User: The target is transcription elongation factor GreA, from Eubacteriales.

Target sequence: MAENKRLVVTREGLQKMKEELEYKETTEKMRIAEQLKVAISYGDLSENAEYDAAKNDQAALEQRITELRAMIENAVVVDESKINTDAVNFGTRVTIVDVDDEDEEEEEYVIVGTSESDPANGKLSNESPVGAALIGAHIGETVTAVTPGGVRRLRVVNIAL

Starting binder sequence: SLSREEREKLLEHIMDVYRYNLEKLKTEKGRKKHAKAVAKLNGVDAEDMYEVVKEAVEILRNQ

Here is the predicted structure of the unmutated complex.
């Protein structure tokens, strides 16, 4: 194996991953096992749509379990007691303004790990072009983010928890 | 409007962002909502990004 990539997460993010893994390893596995048992009880497996569907669900479940185990194994938890708002960092809520935007519309994001990224709901990956450019910035500072769509110049207006 | 190079980079970006969350792009409203948000982050037109999002969804569904 080459070097494993670390996955930076909050304590809550890791807890949610563990809860999902436990649910899938227990409850969902048992539900699919029961589906298979029922499908088998009705006869010929070679032309059994419910058996085929359950096997497909089983495969998808096993893939997700493998993904969750890898994420949990490679997770590095940020010490929440050390998160402060002097600068943008993992776990902070940052408010920015594009300095080239005449409307000066504010955008607000919580900086999260890539697996928790959800831009439409205000969760911005610390590894994304904008997220990475913001790490370490102070209130009033302007950063330059080189994105696939071009260059954005962003001023940090506020940092909170 | 996007250059071909910009469009390809955005396509890869969208696939990376939504690899774990494809279900959020299942509906037309979801695709438009997420396209608008990512368009703003990348400083591109929302309509252009929406077309990129639609293509990314088709690619991810076929994998």
């Amino acid at each position: 194996m080459a070097e494993n990539k670390r996955l930076v997460v909050t304590r809550e993010g890791l807890q949610k991953m563990k809860e999902e893994l436990e649910y899938k390893e227990t409850t969902e596995k048992m539900r699919i096992a029961e589906q298979l048992k029922v499908a088998i009880s009705y006869g010929d497996l070679s032309e059994n749509a419910e058996y085929d569907a359950a096997k497909n669900d089983q495969a998808a479940l096993e893939q997700r379990i493998t993904e969750l185990r890898a994420m949990i194994e490679n997770a590095v938890v940020v010490d929440e007691s050390k998160i402060n708002t002097d600068a943008v960092n993992f776990g902070t809520r940052v408010t920015i303004v594009d300095v080239d935007d005449e409307d000066e519309e504010e955008e607000e994001y919580v900086i999260v790990g890539t697996s928790e990224s959800d831009p439409a709901n205000g969760k911005l990956s610390n590894e994304s072009p904008v997220g990475a450019a913001l790490i370490g910035a102070h209130i009033g500072e302007t950063v330059t983010a080189v994105t696939p769509g071009g260059v954005r110049r962003l001023r940090v207006v506020n940092i909170a928890l | 409007s996007l250059s071909r190079e910009e469009r390809e980079k955005l396509l890869e970006h969208i696939m990376d962002v939504y690899r774990y969350n494809l279900e959020k792009l299942k509906t037309e409203k979801g695709r438009k909502k997420h396209a608008k948000a990512v368009a703003k982050l990348n400083g591109v037109d929302a309509e252009d990004m929406y077309e990129v999002v639609k293509e990314a969804v088709e690619i991810l569904r076929n994998q």

All structures and binding effects here are computational predictions, with no experimental measurements behind them.

In the first round, is K24R/K40R predicted to be favourable or unfavourable for binding?

Expert: Unfavourable. In the starting binder, K24 on helix 1 forms a salt bridge with the target's D118. K40 on helix 2 forms one with the target's E105, rests against E107 and hydrogen-bonds through its backbone to R152. Arginine keeps the charge but is bulkier, which may spoil the fit. The variant cannot be placed reliably on the target, and neither mutation can be blamed alone.

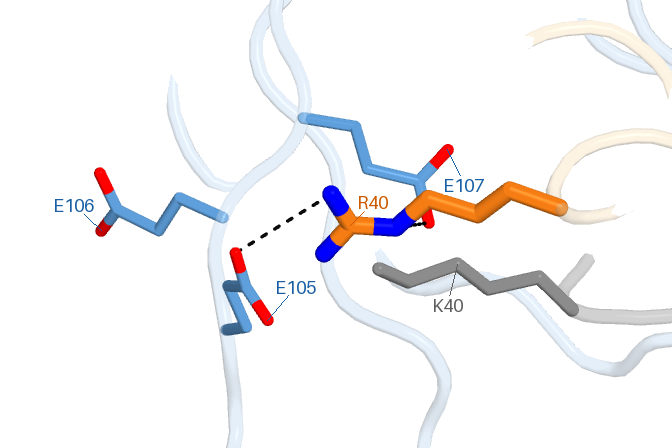
K40R beside the target's E105, E106 and E107, with the old side chain gray, the new one orange and target residues blue. In every panel, a dashed line is a polar contact in that particular model; the text counts only contacts that most of the models share.

User: How would you characterise the predicted outcome of N42E?

Expert: Essentially unchanged binding. On helix 2, glutamate keeps asparagine's packing and backbone hydrogen bond with the target's T147, and adds a backbone link to G149. Elsewhere, the binder's K33 loses its hydrogen bond to the target's N121, and the binder's V44 leaves G149. Gains and losses may cancel, and the starting design remains the running best.

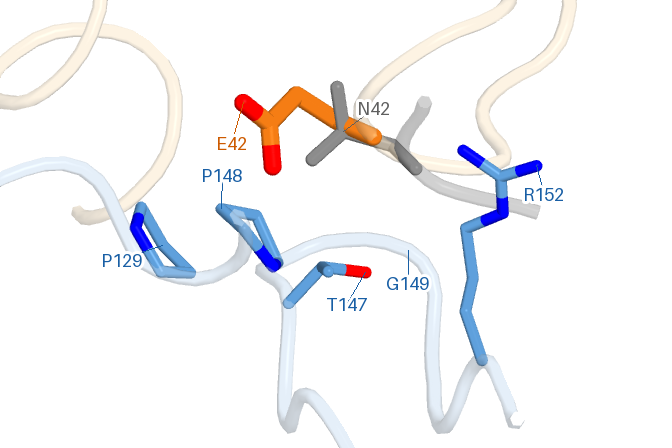
N42E with the target's P129, T147, P148, G149 and R152.

User: Is the V17M variant expected to retain less affinity than the running best?

Expert: No, about the same. Valine and methionine both lean from helix 1 onto the target's P119, suggesting that either nonpolar side chain can cover the proline ring. V17 stays.

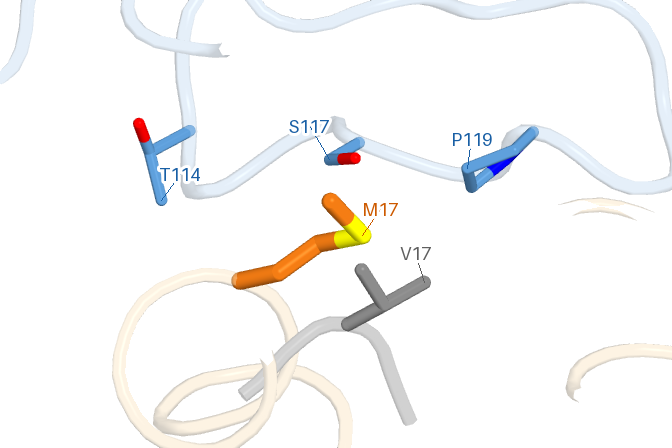
V17M near the target's T114, S117 and P119.

User: Does E6L/K40F look favourable or unfavourable in the predictions?

Expert: Unfavourable, with no dependable bound arrangement. The binder's E6, on helix 1, only grazes the target's P148, whereas K40 pairs with the target's E105 and lies against E107. Phenylalanine cannot form that salt bridge and is a poor partner for acidic residues. That is a plausible cause, though its effect is not separated from that of E6L.

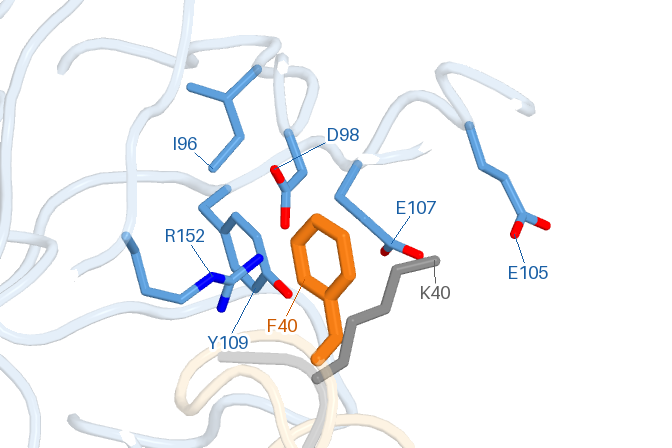
K40F among the target's I96, D98, E105, E107, Y109 and R152.

User: What is the computed binding outcome of V17K?

Expert: Severely impaired binding. Valine's contact with the target's P119 gives way to a complex too uncertain to interpret. Since methionine is tolerated here, length alone is unlikely to be the problem. More probably, lysine brings a charge into a nonpolar contact where it is costly to shed water.

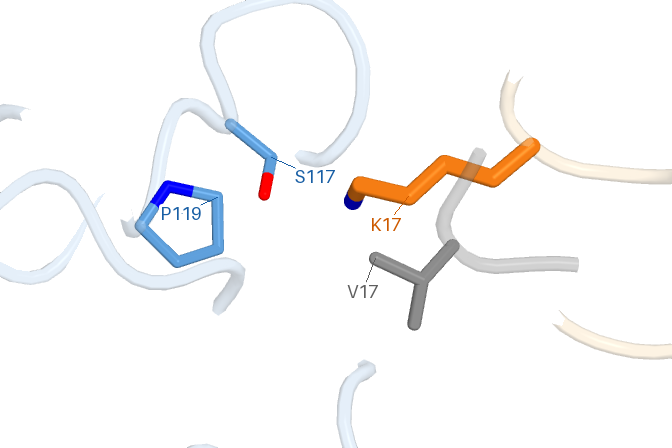
V17K next to the target's S117 and P119.

User: Does the A37L variant retain less predicted affinity than the running best?

Expert: Yes, far less. The binder's A37 sits on helix 2 against the target's P119 and A120, and with leucine no convincing complex emerges. Alanine's methyl group probably fills the available space, so a larger side chain would hold the helix away.

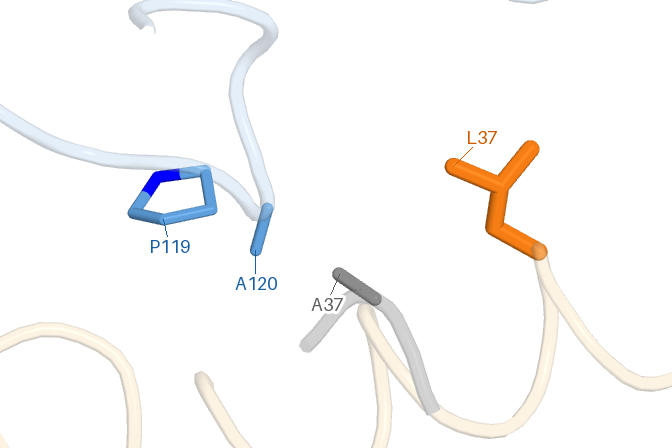
A37L, laid onto the earlier design's pose, with the target's P119 and A120.

User: Is K9A/N42Q modelled as favourable or unfavourable?

Expert: Unfavourable. The binder's K9, on helix 1, touches the target's P148, while N42 packs and hydrogen-bonds at neighbouring T147. Shortening one and lengthening the other may loosen the hold on this target loop. The variant's placement is uncertain, and the two effects cannot be told apart.

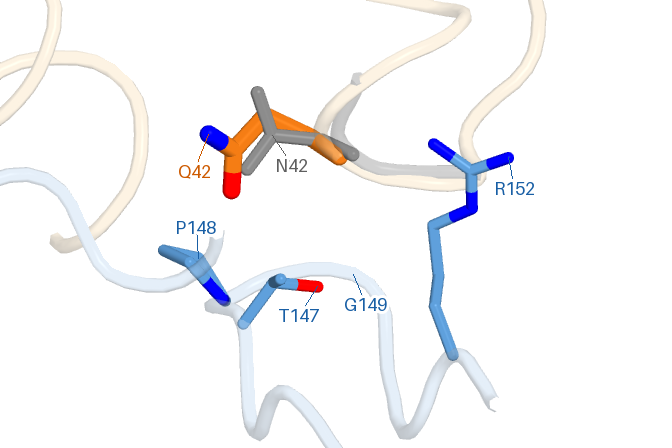
N42Q beside the target's T147, P148, G149 and R152.

User: How do the predictions characterise binding with K24E?

Expert: About unchanged, so the mutation is not kept. The binder's salt bridge to the target's D118 is replaced by two negative charges close together, while the binder's N21 gains a hydrogen bond to the backbone of the target's S117. That bond may compensate, or the salt bridge may simply contribute little.

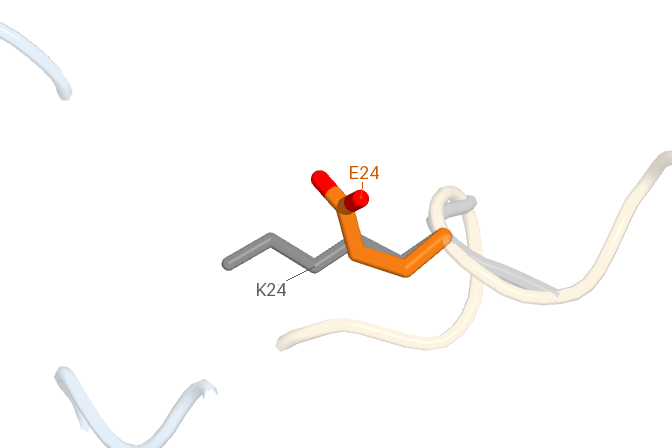
K24E, with the old binder laid onto the new pose and no target residue close enough to draw.

User: Would the L41D variant be expected to hold less affinity than the running best?

Expert: Yes, much less. From helix 2, L41 nestles among the target's Y109, P119, L124 and V130, with a backbone hydrogen bond to R152. The aspartate variant finds no reliable position on the target. A short, charged side chain probably leaves this hydrophobic pocket underfilled and pays heavily for burial.

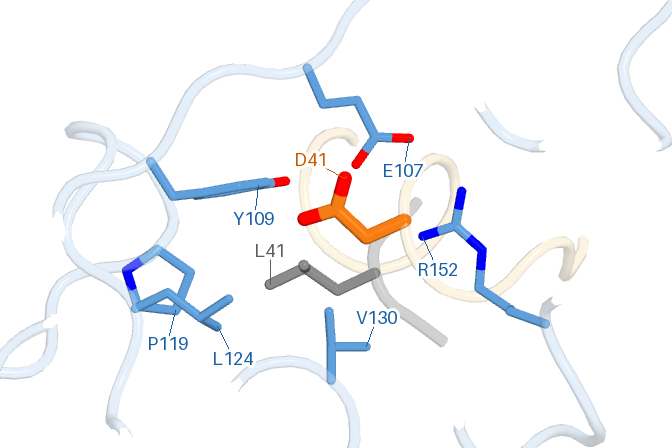
L41D, laid onto the earlier design's pose, amid the target's E107, Y109, P119, L124, V130 and R152.

User: Is G30E predicted to be favourable or unfavourable?

Expert: Favourable, and it becomes the running best. Neither residue at this helix 2 position makes steady contact with the target, but the interface shifts. The binder's V17 gains contact with the target's S128, Y18 with P119, and N21 with the backbone of S117. The binder's K24 lets go of D118, and H34 of A120. Glutamate suits a helix better than glycine, so a firmer helix 2 is a possible indirect explanation.

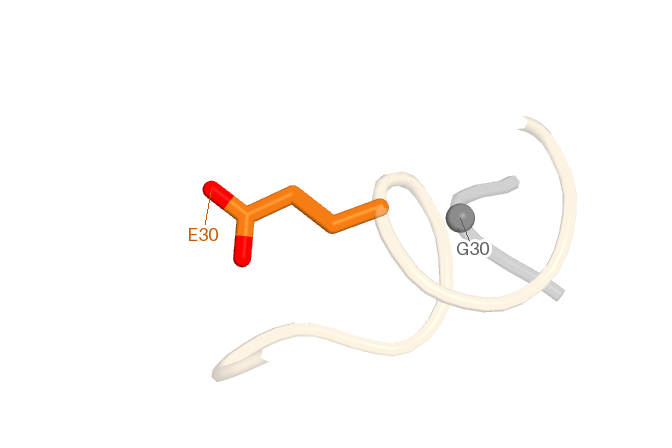
G30E, with no target residue close enough to draw.

User: What binding outcome is computed for N42E, now alongside G30E?

Expert: Improved binding, giving a new running best. Like asparagine in this background, glutamate makes backbone hydrogen bonds with the target's T147 and G149 and touches P148, but it trades packing against T147 for P129. The binder's N21 also adds a hydrogen bond to the target's S117. This mutation looked neutral earlier, so the shift accompanying G30E may be what lets the longer side chain reach P129.

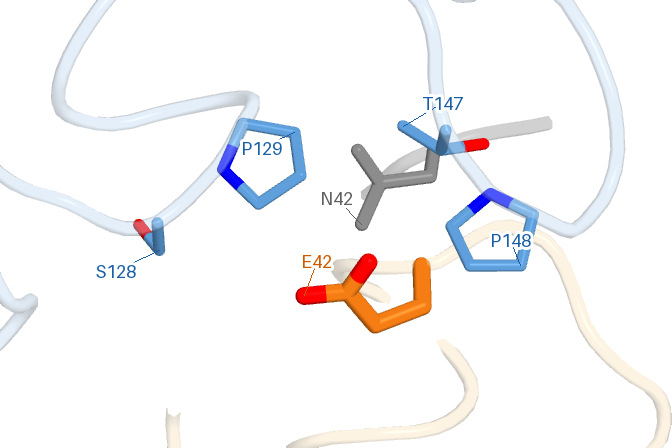
N42E with the target's S128, P129, T147 and P148.

User: Does the E23D variant retain less modelled affinity than the running best?

Expert: Yes, far less. The binder's E23, on helix 1, forms a salt bridge with the target's K24, despite lying near the target's negative E20. The shorter aspartate makes no steady contact. The binder's H13 also loses the target's P129 and P148, and V17 loses S128. New contacts, from H13 to S128, N21 to S115 and the binder's K24 to D118, apparently fail to compensate. Aspartate's shorter reach and weaker preference for helices may both unsettle helix 1.

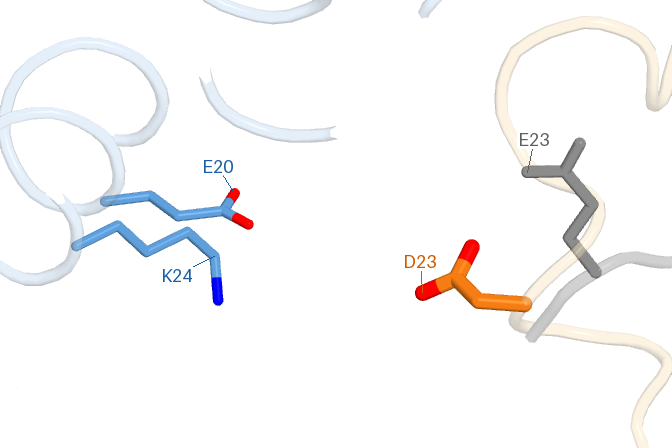
E23D near the target's E20 and K24.

User: Do the predictions make V44L favourable or unfavourable?

Expert: Neither; it looks neutral. In the binder's loop after helix 2, leucine keeps valine's contact with the target's P148 and extends to G149, while the binder's L41 slips off P119. There seems to be room for the extra bulk but no net benefit, so V44 stays.

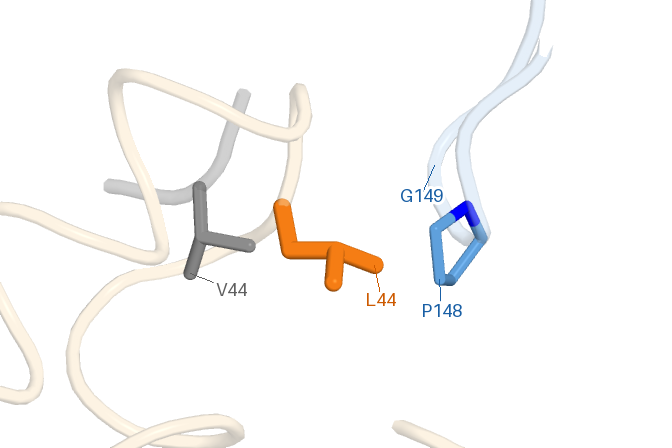
V44L against the target's P148 and G149.

User: How would you characterise predicted binding for D16N/N21P?

Expert: Improved, and both helix 1 mutations join the running best. Position 16 has no steady target contact before or after. At position 21, proline gives up asparagine's hydrogen bonds to the target's S117, but still rests on it and also meets P119. Meanwhile the binder's Y20 loses the target's T114, A37 loses A120, L41 loses P119, and R19 comes near the target's similarly charged R31. The ring may fit this surface well, or removing aspartate's charge may help against an acidic target. The contacts do not settle which mutation matters.

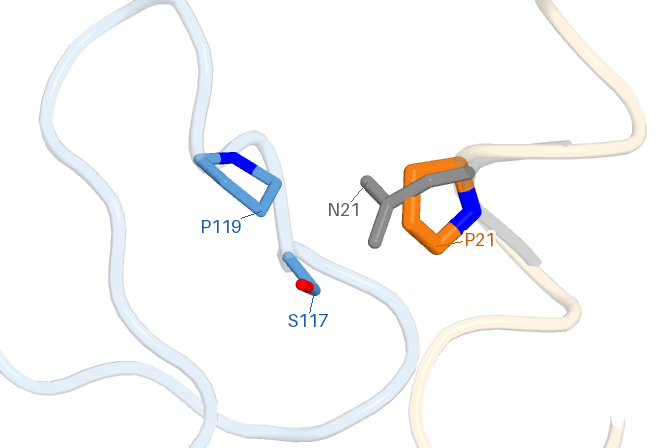
N21P, with the old binder laid onto the new pose, beside the target's S117 and P119.

User: Is the L41M variant predicted to retain less affinity than the running best?

Expert: Yes, less. Methionine keeps the target's Y109 and L124 and regains P119 and the backbone hydrogen bond to R152, but loses V130. Leucine's branched shape may fill the pocket better than a flexible, unbranched chain, even one that makes additional contacts.

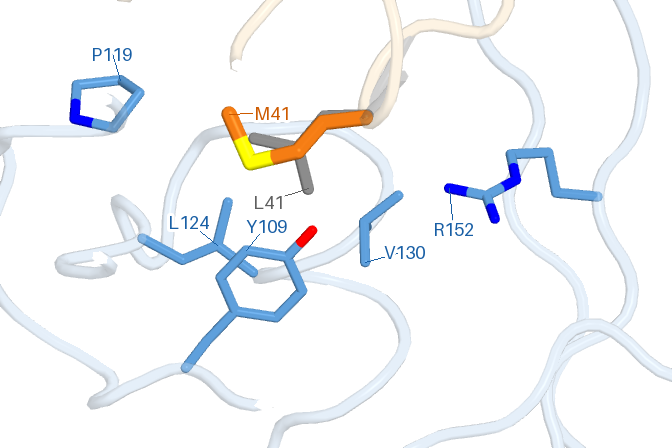
L41M among the target's Y109, P119, L124, V130 and R152.

User: Is R19V/L41W expected to be favourable or unfavourable?

Expert: Strongly unfavourable, with no trustworthy model of the complex. Valine removes the binder's positive charge near the target's R31, which might seem helpful, but tryptophan is probably too large for leucine's place among the target's Y109, L124 and V130. That fits the other substitutions at position 41, although R19V could also contribute.

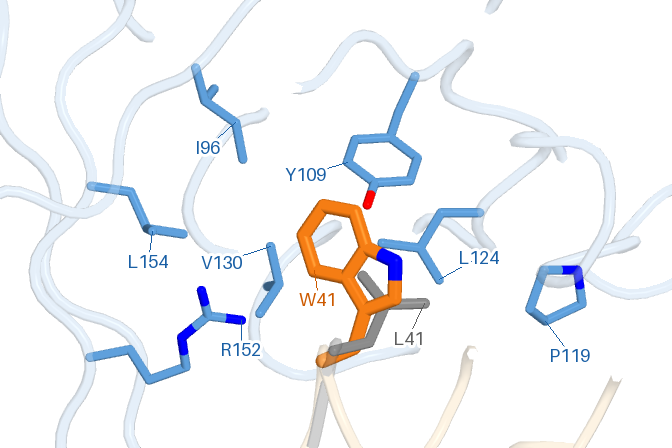
L41W amid the target's I96, Y109, P119, L124, V130, R152 and L154.

User: What is the modelled binding outcome of L10F/A37P?

Expert: Greatly impaired binding. The binder's L10, on helix 1, lies against the target's P148, and A37 against P119. The variant has no well-defined docking position. Proline could distort helix 2 at a spot that already rejects leucine, and phenylalanine could crowd P148, but neither is tested alone.

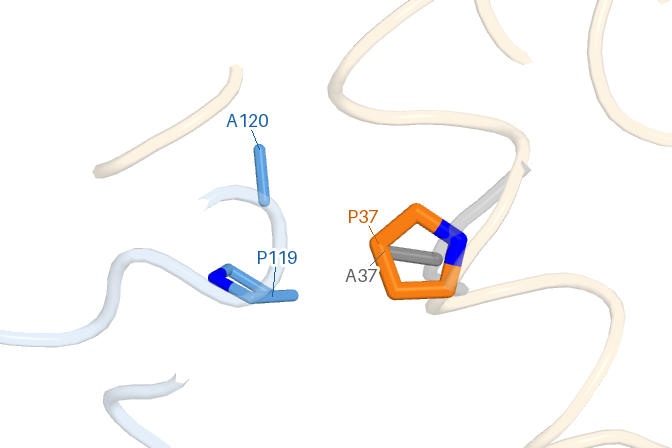
A37P, laid onto the earlier design's pose, by the target's P119 and A120.

User: Does the H13F variant retain less computed affinity than the running best?

Expert: No, about the same. Both side chains extend from helix 1 over the target's P129 and P148, suggesting that a flat ring matters more here than histidine's polar atoms. H13 stays.

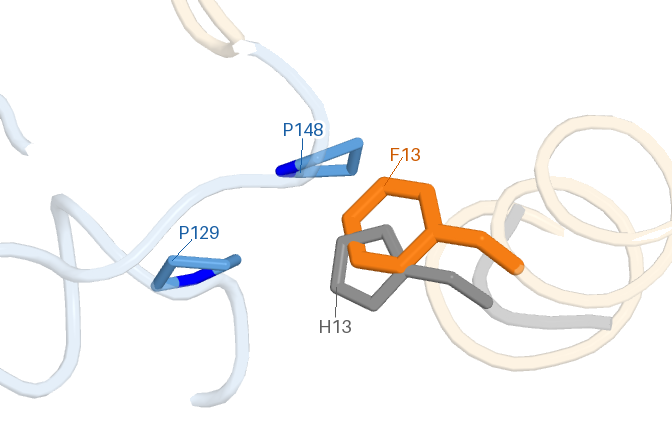
H13F against the target's P129 and P148.

User: Which design comes out best overall, and what does this target want from a binder?

Expert: The best carries D16N/N21P/G30E/N42E. It is predicted to bind far better than the starting design, with a confidently modelled interface.

Final binder sequence: SLSREEREKLLEHIMNVYRYPLEKLKTEKERKKHAKAVAKLEGVDAEDMYEVVKEAVEILRNQ

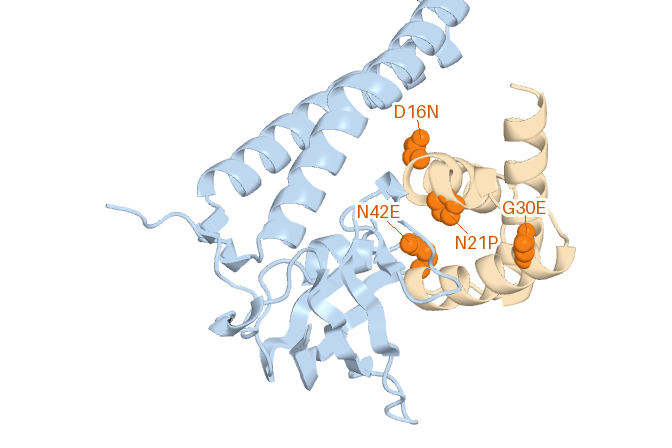
The whole final complex, with the target pale blue, the binder pale orange and side chains that differ from the start as orange spheres.

The predictions favour a closely fitted, largely nonpolar interface. The binder's position 41 wants leucine in the pocket formed by the target's Y109, L124 and V130. Around the target's P119, they favour a small alanine at binder position 37, accompanied by Y18, H34, V38 and P21, the last introduced together with N16. Binder position 17, which ends up against the target's S128, accepts valine or methionine in the starting background.

The target's P129 and P148 are covered by a ring at binder position 13 and by E42, whose backbone also bonds to T147 and G149. The binder's L10 and V44 add to the packing on P148. Glutamate is favoured at binder position 30, away from the interface, and E42 helps only once it is present. Keeping the binder's K40 opposite the target's E105 looks prudent, though it is changed only in paired mutations.

The predictions argue against lysine at binder position 17, shortening E23 to aspartate, bulk or probably proline at 37, and a charged, unbranched or probably oversized side chain at 41.